Q: The target is a TfoX N-terminal domain-containing protein from unclassified Armatimonadota: MAFDAELAERVRGVLEQFPLEAGESWGEIKMFGGLCFTLNGKMTVGLGKLRLMIRLSDVDSEEAMASDLVEPMDFTGKPLKNFAYVKEEGFASDEQLLEWIRKSATYVRTLPDKPKKPRKK

The starting antibody Fv, numbered sequentially along each chain, is: VH: QVQLQESGPGLVKPSETLSLTCTVSGGSSEWYGWSWIRQPPGKGLEWIGYILLGGMTSYNPSLKSRVTISVDTSKKQFSLKLSSVTAADTAVYYCARYEVIEGNLVTLIWGQGTMVTVSS VL: QSALTQPASVSGSPGQSITISCTGTSSDVSDFDDNSWYQQHPGKAPKFMIYDDSKRPSGVSNRFSGSKSGNTASLTISGLQAEDEADYYCSSYWEFQPLAFGGGTKLTVL

Predicted starting complex, target first:
Amino acid sequence: MAFDAELAERVRGVLEQFPLEAGESWGEIKMFGGLCFTLNGKMTVGLGKLRLMIRLSDVDSEEAMASDLVEPMDFTGKPLKNFAYVKEEGFASDEQLLEWIRKSATYVRTLPDKPKKPRKK
Amino acid sequence: QVQLQESGPGLVKPSETLSLTCTVSGGSSEWYGWSWIRQPPGKGLEWIGYILLGGMTSYNPSLKSRVTISVDTSKKQFSLKLSSVTAADTAVYYCARYEVIEGNLVTLIWGQGTMVTVSS
Amino acid sequence: QSALTQPASVSGSPGQSITISCTGTSSDVSDFDDNSWYQQHPGKAPKFMIYDDSKRPSGVSNRFSGSKSGNTASLTISGLQAEDEADYYCSSYWEFQPLAFGGGTKLTVL
């Protein structure tokens, strides 16, 4: 598998606790060698084989990088903006995981909505 | 169905900037990002780079200092700029979009490709 | 090096089965995730054939099958036909990072 199935079930359990606003829903998509959880189609948290990926605001990314809880997502010598890998100790508890998800969801809610597929009649 | 169309000059002089635009026509579908890929004559496919929803970008290391990829969501345009071109940059250039297919899986849908020649 | 390695060419006769390999090699990666295969006829854009190691999009013949063992993915084409003569590329991702395309394999049908 391209992701940890036990961690996926744990994340689903935490997402069920997360308070959604009107019109919001969680989705799951397989992409880029992992499983991505989406808030109204916008990427929030992802699971790879070894690591948790989190999408964060500029401020939260800088704060996270100043801690020892994350590593940069660095493709070919250039860190990806607004994305980080969370080390295992950074999501050891469900409370920590929920807090990462809360930070991510707060940021993602400010982003433009994705284009939607037209409905067939 | 969704169609991708590359546009831009077919001939670029050495040392100048290659500039391409990709536009979408047809019906809409759920998508998560864009990629540029090229294929020099008689050679294999080479990723140039991609940009995902929210601005996450990655560039081929051999090109990274010369490449800029951007998206204008209001115009539904995906752009490539490749600076300081040489004859080695002569290729068919493809845009592609990461689209959701059956089972919530993301894969590439390709444009038709456009030939760009770098020559004096 | 996170390159994907394919044989430069393979050949087979009509009706035979052939297999094309794709091996991930990297100083930092022992495995790869979510393998895909593309078919490219001359002058055409690549066509998506296999995703998620072994799944086929709707409209792709069941003569095409994918599998993976360790860091090697395989595309098998059974009942080889003349129209299968094309270039075949693998691609893969590792933890939300693209690895590259493989170098391509030219399939000749004799």

A: All structures and binding outcomes here come from computation, not from experiment.

Q: What does heavy L105->R + light D33->Y + light Y93->Q do? The original residues rest against the target's K30, A2 and F32, respectively.

A: Predicted affinity is far lower, so the start remains the working design. No reliable binding mode emerges. Arginine beside K30 may be repelled, but the replacements cannot be judged separately.

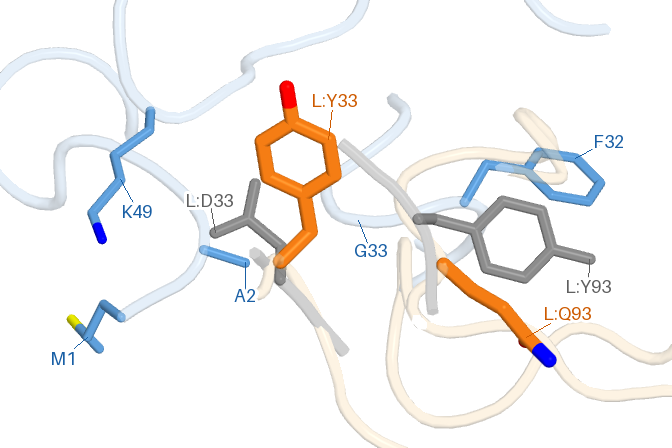
Light D33->Y + Y93->Q is overlaid on the earlier pose near target A2, F32 and K49, with old side chains gray, new ones orange and the target blue. In every panel, a dashed line is a polar contact in that particular model; some don't hold up in repeat predictions, and the text doesn't count them.

Q: And heavy L52->W + heavy N104->E + light Q97->S? L52 touches target F32, N104 shares a backbone hydrogen bond with K30, and Q97 meets F75 and hydrogen-bonds to Y85.

A: This is predicted to destabilize the complex, and its placement is uncertain. Tryptophan might crowd F32, or serine might be too short to reach Y85.

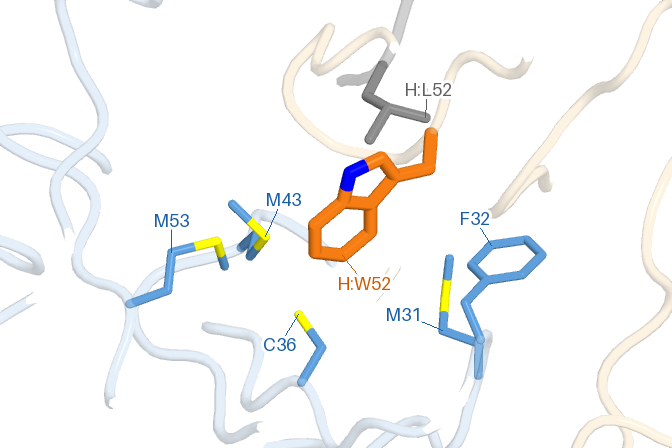
Heavy L52->W is shown with target M31, F32 and M43.

Q: Heavy W31, in CDR-H1, lies against target P115. How does W31->F fare?

A: Predicted affinity is about the same, and the replacement is not kept. Phenylalanine only grazes target K114, and light D31 loses its salt bridge to K49. The P115 contact seems dispensable.

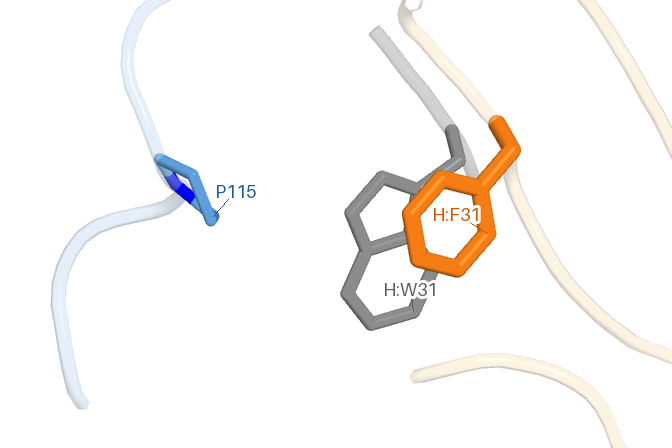
Heavy W31->F appears beside target P115.

Q: What about heavy S28->P + Y98->M + L105->F, at positions touching target P118, F32 and K30?

A: Predicted affinity decreases sharply, leaving no trustworthy structure. Removing an aromatic partner of F32 could be costly, though proline or the bulkier residue 105 could also be responsible.

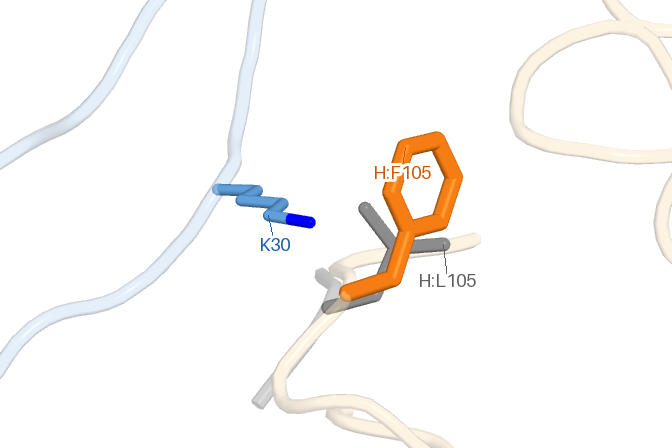
Heavy L105->F is drawn with target K30.

Q: Light Y93, in CDR-L3, also sits against target F32. What does Y93->K do alone?

A: It is predicted to destabilize the complex greatly. The binder has no dependable placement, but this mutant isolates the position. F32 probably needs an aromatic neighbor here, as in the earlier glutamine mutant's case, and lysine puts charge beside a nonpolar ring.

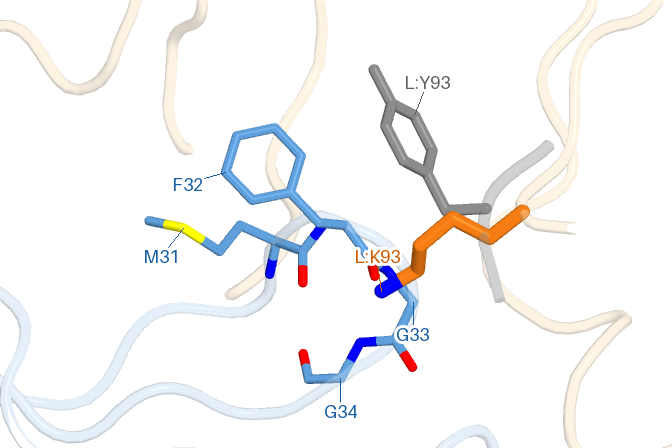
Light Y93->K is superimposed on the earlier pose near target M31, F32 and G33.

Q: Light D31, in CDR-L1, forms a salt bridge with target K49. What follows from D31->S?

A: Predicted affinity hardly moves, and aspartate stays. Serine just brushes K49, and heavy Y32 loses its hydrogen bond to K114. Water may compete with the salt bridge, making it worth little.

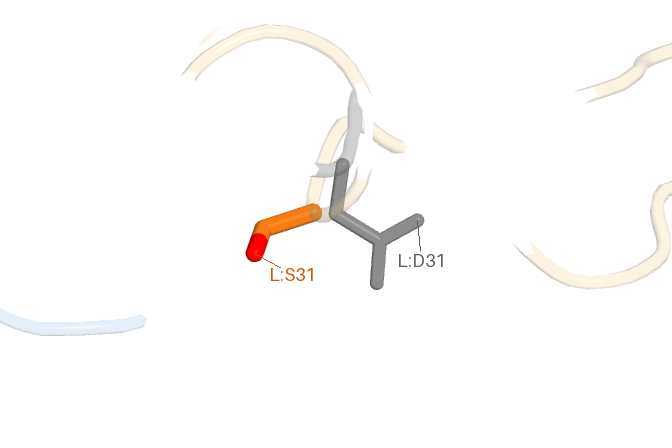
Light D31->S is shown with the old binder laid onto the new pose and no target residue close enough to draw.

Q: How about heavy W31->Y + light W94->D + light F96->W? W31 touches target P115, and W94 touches K49 and L50. F96 nestles among M31, F32, G34, G46, L47 and M53, with a backbone hydrogen bond to F32.

A: Predicted affinity increases, and this becomes the working design. Y31 makes a hydrogen bond to target K114 through backbone, D94 has no lasting contact, and W96 reaches L35 and C36 while retaining M31, F32, G34 and M53. Light Q97 loses its bond to Y85. The larger ring may fill this hydrophobic pocket better, but the credit cannot be divided.

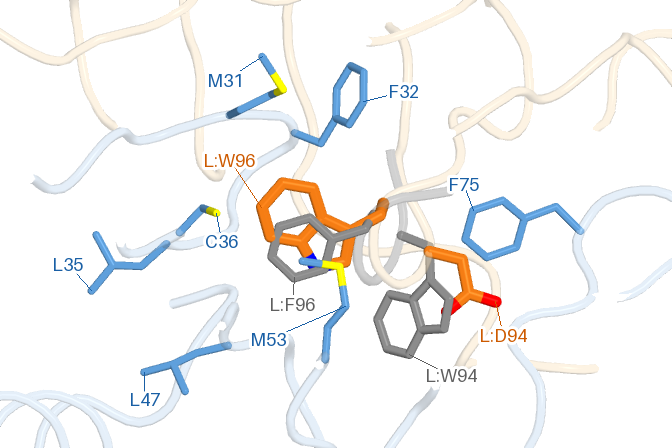
Light F96->W + W94->D is shown with target M31, F32, L35, C36 and M53.

Q: What comes of heavy Y32->I + heavy N104->H + light W96->F? Y32 contacts target I29, M31 and K114, N104 bonds to the K30 backbone, and W96 occupies that pocket.

A: Predicted affinity is lower than the working design's. I32 touches only M31, H104 keeps the backbone bond, and F96 misses L35 and C36. Heavy V106 also slips off target I29 and K30. The smaller side chains at 32 and 96 plausibly cover less surface.

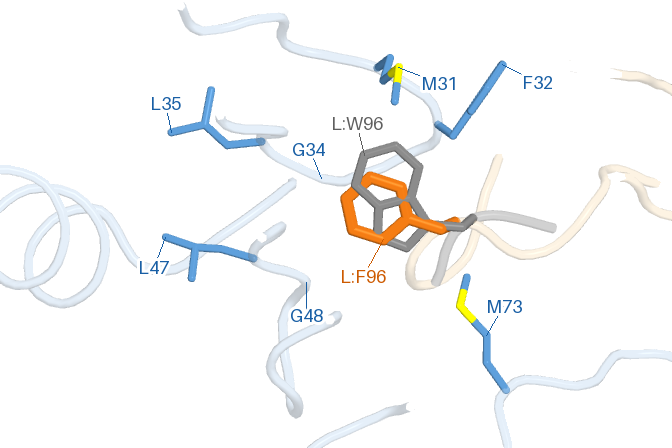
Light W96->F is drawn among target M31, F32, G34 and L47.

Q: Take heavy Y32->I + heavy V106->I + light Y93->N. Y32 contacts target I29, M31 and K114, V106 runs along I29 to M31, and Y93 meets F32.

A: A large drop in affinity is predicted, with no credible pose. This fits the earlier losses on replacing light Y93, although the heavy-chain replacements may contribute.

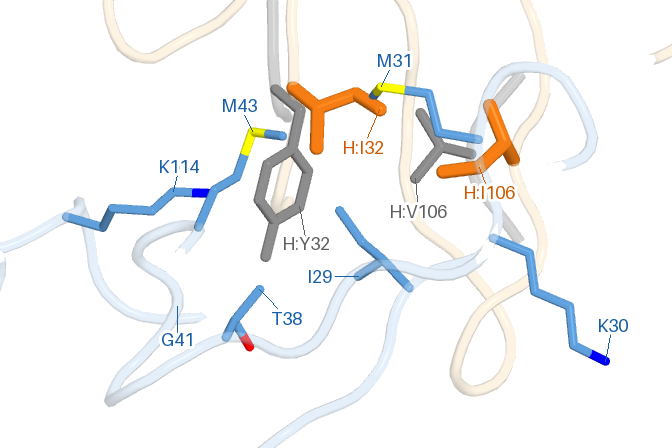
Heavy Y32->I + V106->I is overlaid on the earlier pose near target I29, K30, M31 and K114.

Q: Heavy N104, in CDR-H3, holds target K30 backbone to backbone. What does N104->Y do?

A: It is predicted to stabilize the complex greatly and joins the working design. Tyrosine trades that bond for packing against K30, its ring perhaps suiting the lysine's long hydrocarbon stem. CDR-H2 also settles differently, which may help: heavy M56 reaches target M43, T57 meets T76, and Y59 pairs with the F75 backbone.

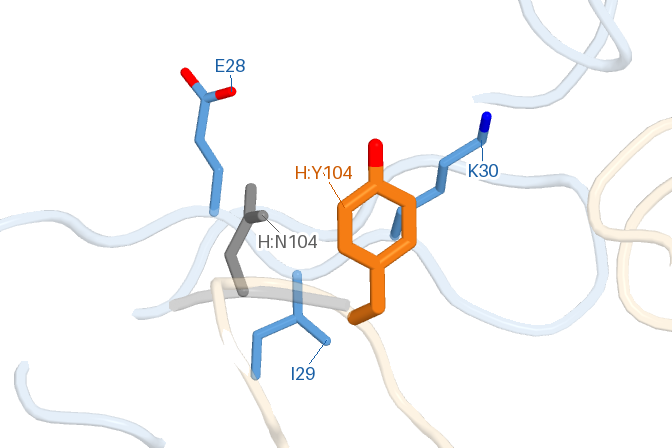
Heavy N104->Y appears with target E28, I29 and K30.

Q: Heavy G55, in CDR-H2, only skims target F83. What is the effect of G55->A?

A: Predicted affinity is much lower. Alanine makes only glancing contact with target R55 and F83, while the new heavy T57 and Y59 contacts vanish, as does light E95's bond to the K49 backbone. The loop may need a backbone shape that glycine adopts more easily.

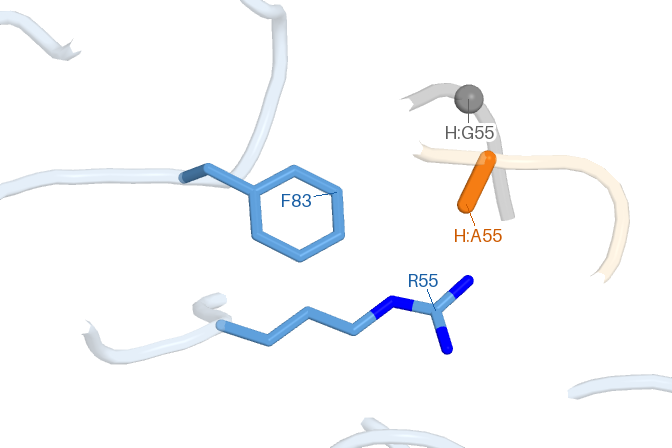
Heavy G55->A is shown near target R55 and F83.

Q: In the same loop, heavy L53 leans on target K114. What about L53->E?

A: Predicted affinity is higher, and the working design takes on the glutamate. It forms a salt bridge with target R55 and a hydrogen bond to the M43 backbone. These polar partners likely suit a carboxylate better than leucine.

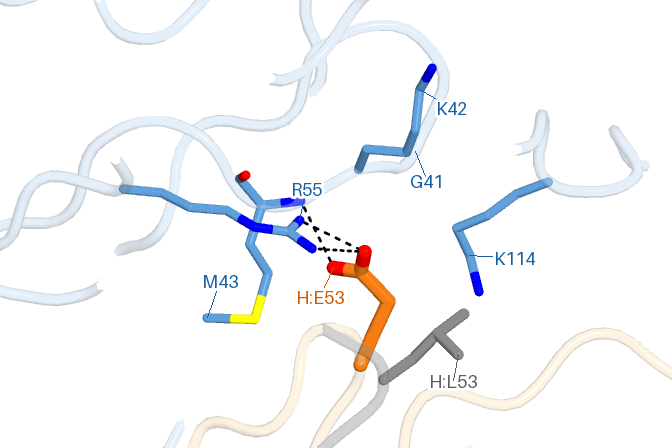
Heavy L53->E is drawn with target M43, R55 and K114.

Q: Heavy S58, also in CDR-H2, touches target F75. How does S58->K compare?

A: Predicted affinity decreases. Lysine still touches F75, but light Q97 loses F75 and light W96 loses Y85. The long, charged side chain may disturb where both chains meet the target.

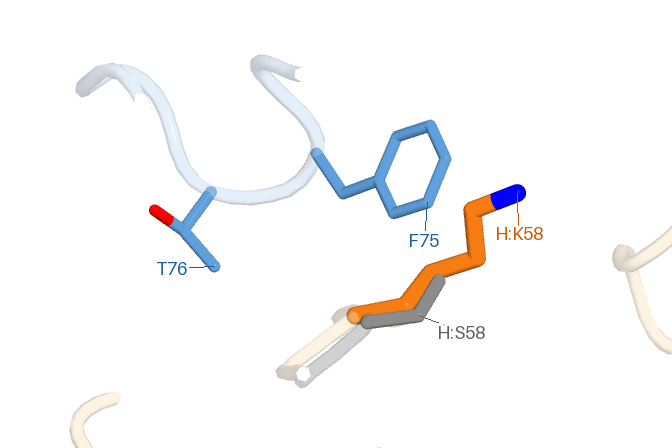
Heavy S58->K is shown beside target F75 and T76.

Q: Light W96 now contacts target M31, G34, C36, G46, M53, F75 and Y85, and bonds to the F32 backbone. What does W96->Y do?

A: The replacement is predicted to destabilize the complex. Tyrosine adds hydrogen bonds to the L35 and L47 backbone but gives up C36, G46 and Y85. Filling the pocket apparently matters more than those bonds.

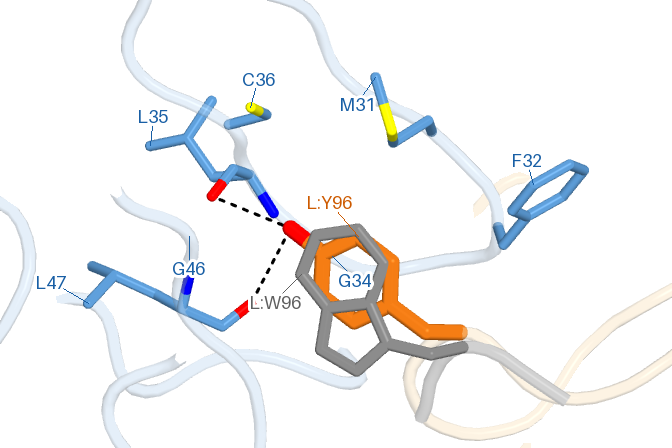
Light W96->Y appears among target M31, F32, L35, C36 and L47.

Q: Which design is best overall?

A: The one with heavy W31->Y + L53->E + N104->Y and light W94->D + F96->W. Its predicted affinity is far higher than the start's, and its interface is modelled with confidence: VH: QVQLQESGPGLVKPSETLSLTCTVSGGSSEYYGWSWIRQPPGKGLEWIGYILEGGMTSYNPSLKSRVTISVDTSKKQFSLKLSSVTAADTAVYYCARYEVIEGYLVTLIWGQGTMVTVSS VL: QSALTQPASVSGSPGQSITISCTGTSSDVSDFDDNSWYQQHPGKAPKFMIYDDSKRPSGVSNRFSGSKSGNTASLTISGLQAEDEADYYCSSYDEWQPLAFGGGTKLTVL

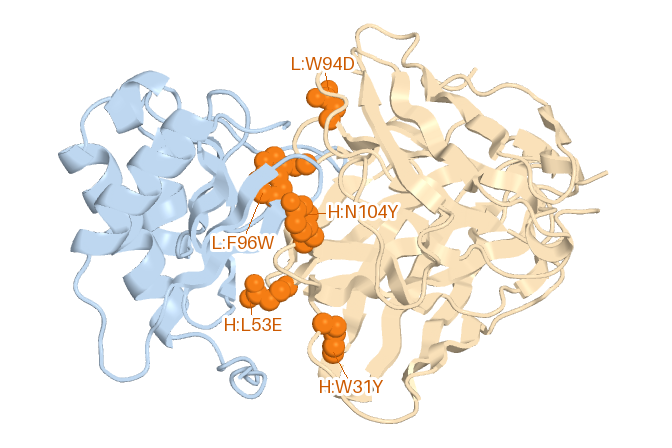
The final complex shows the target in pale blue, the binder in pale orange and the replaced side chains as orange spheres.

Q: What does this target want from a binder?

A: The predictions favor aromatic and hydrophobic cover around target M31 and F32. Light Y93 and W96 have the clearest support, joined in the model by heavy Y50, L52, Y98 and L105. They also favor tyrosine at heavy 104 against target K30, glutamate at heavy 53 facing target R55, glycine at heavy 55 and a small serine at heavy 58. Light E95 keeps its salt bridge with target R51, though its value is untested. Heavy 31 and light 31 appear tolerant.

The predictions argue against losing the ring at light 93, shrinking light 96, enlarging heavy 55 or placing lysine at heavy 58.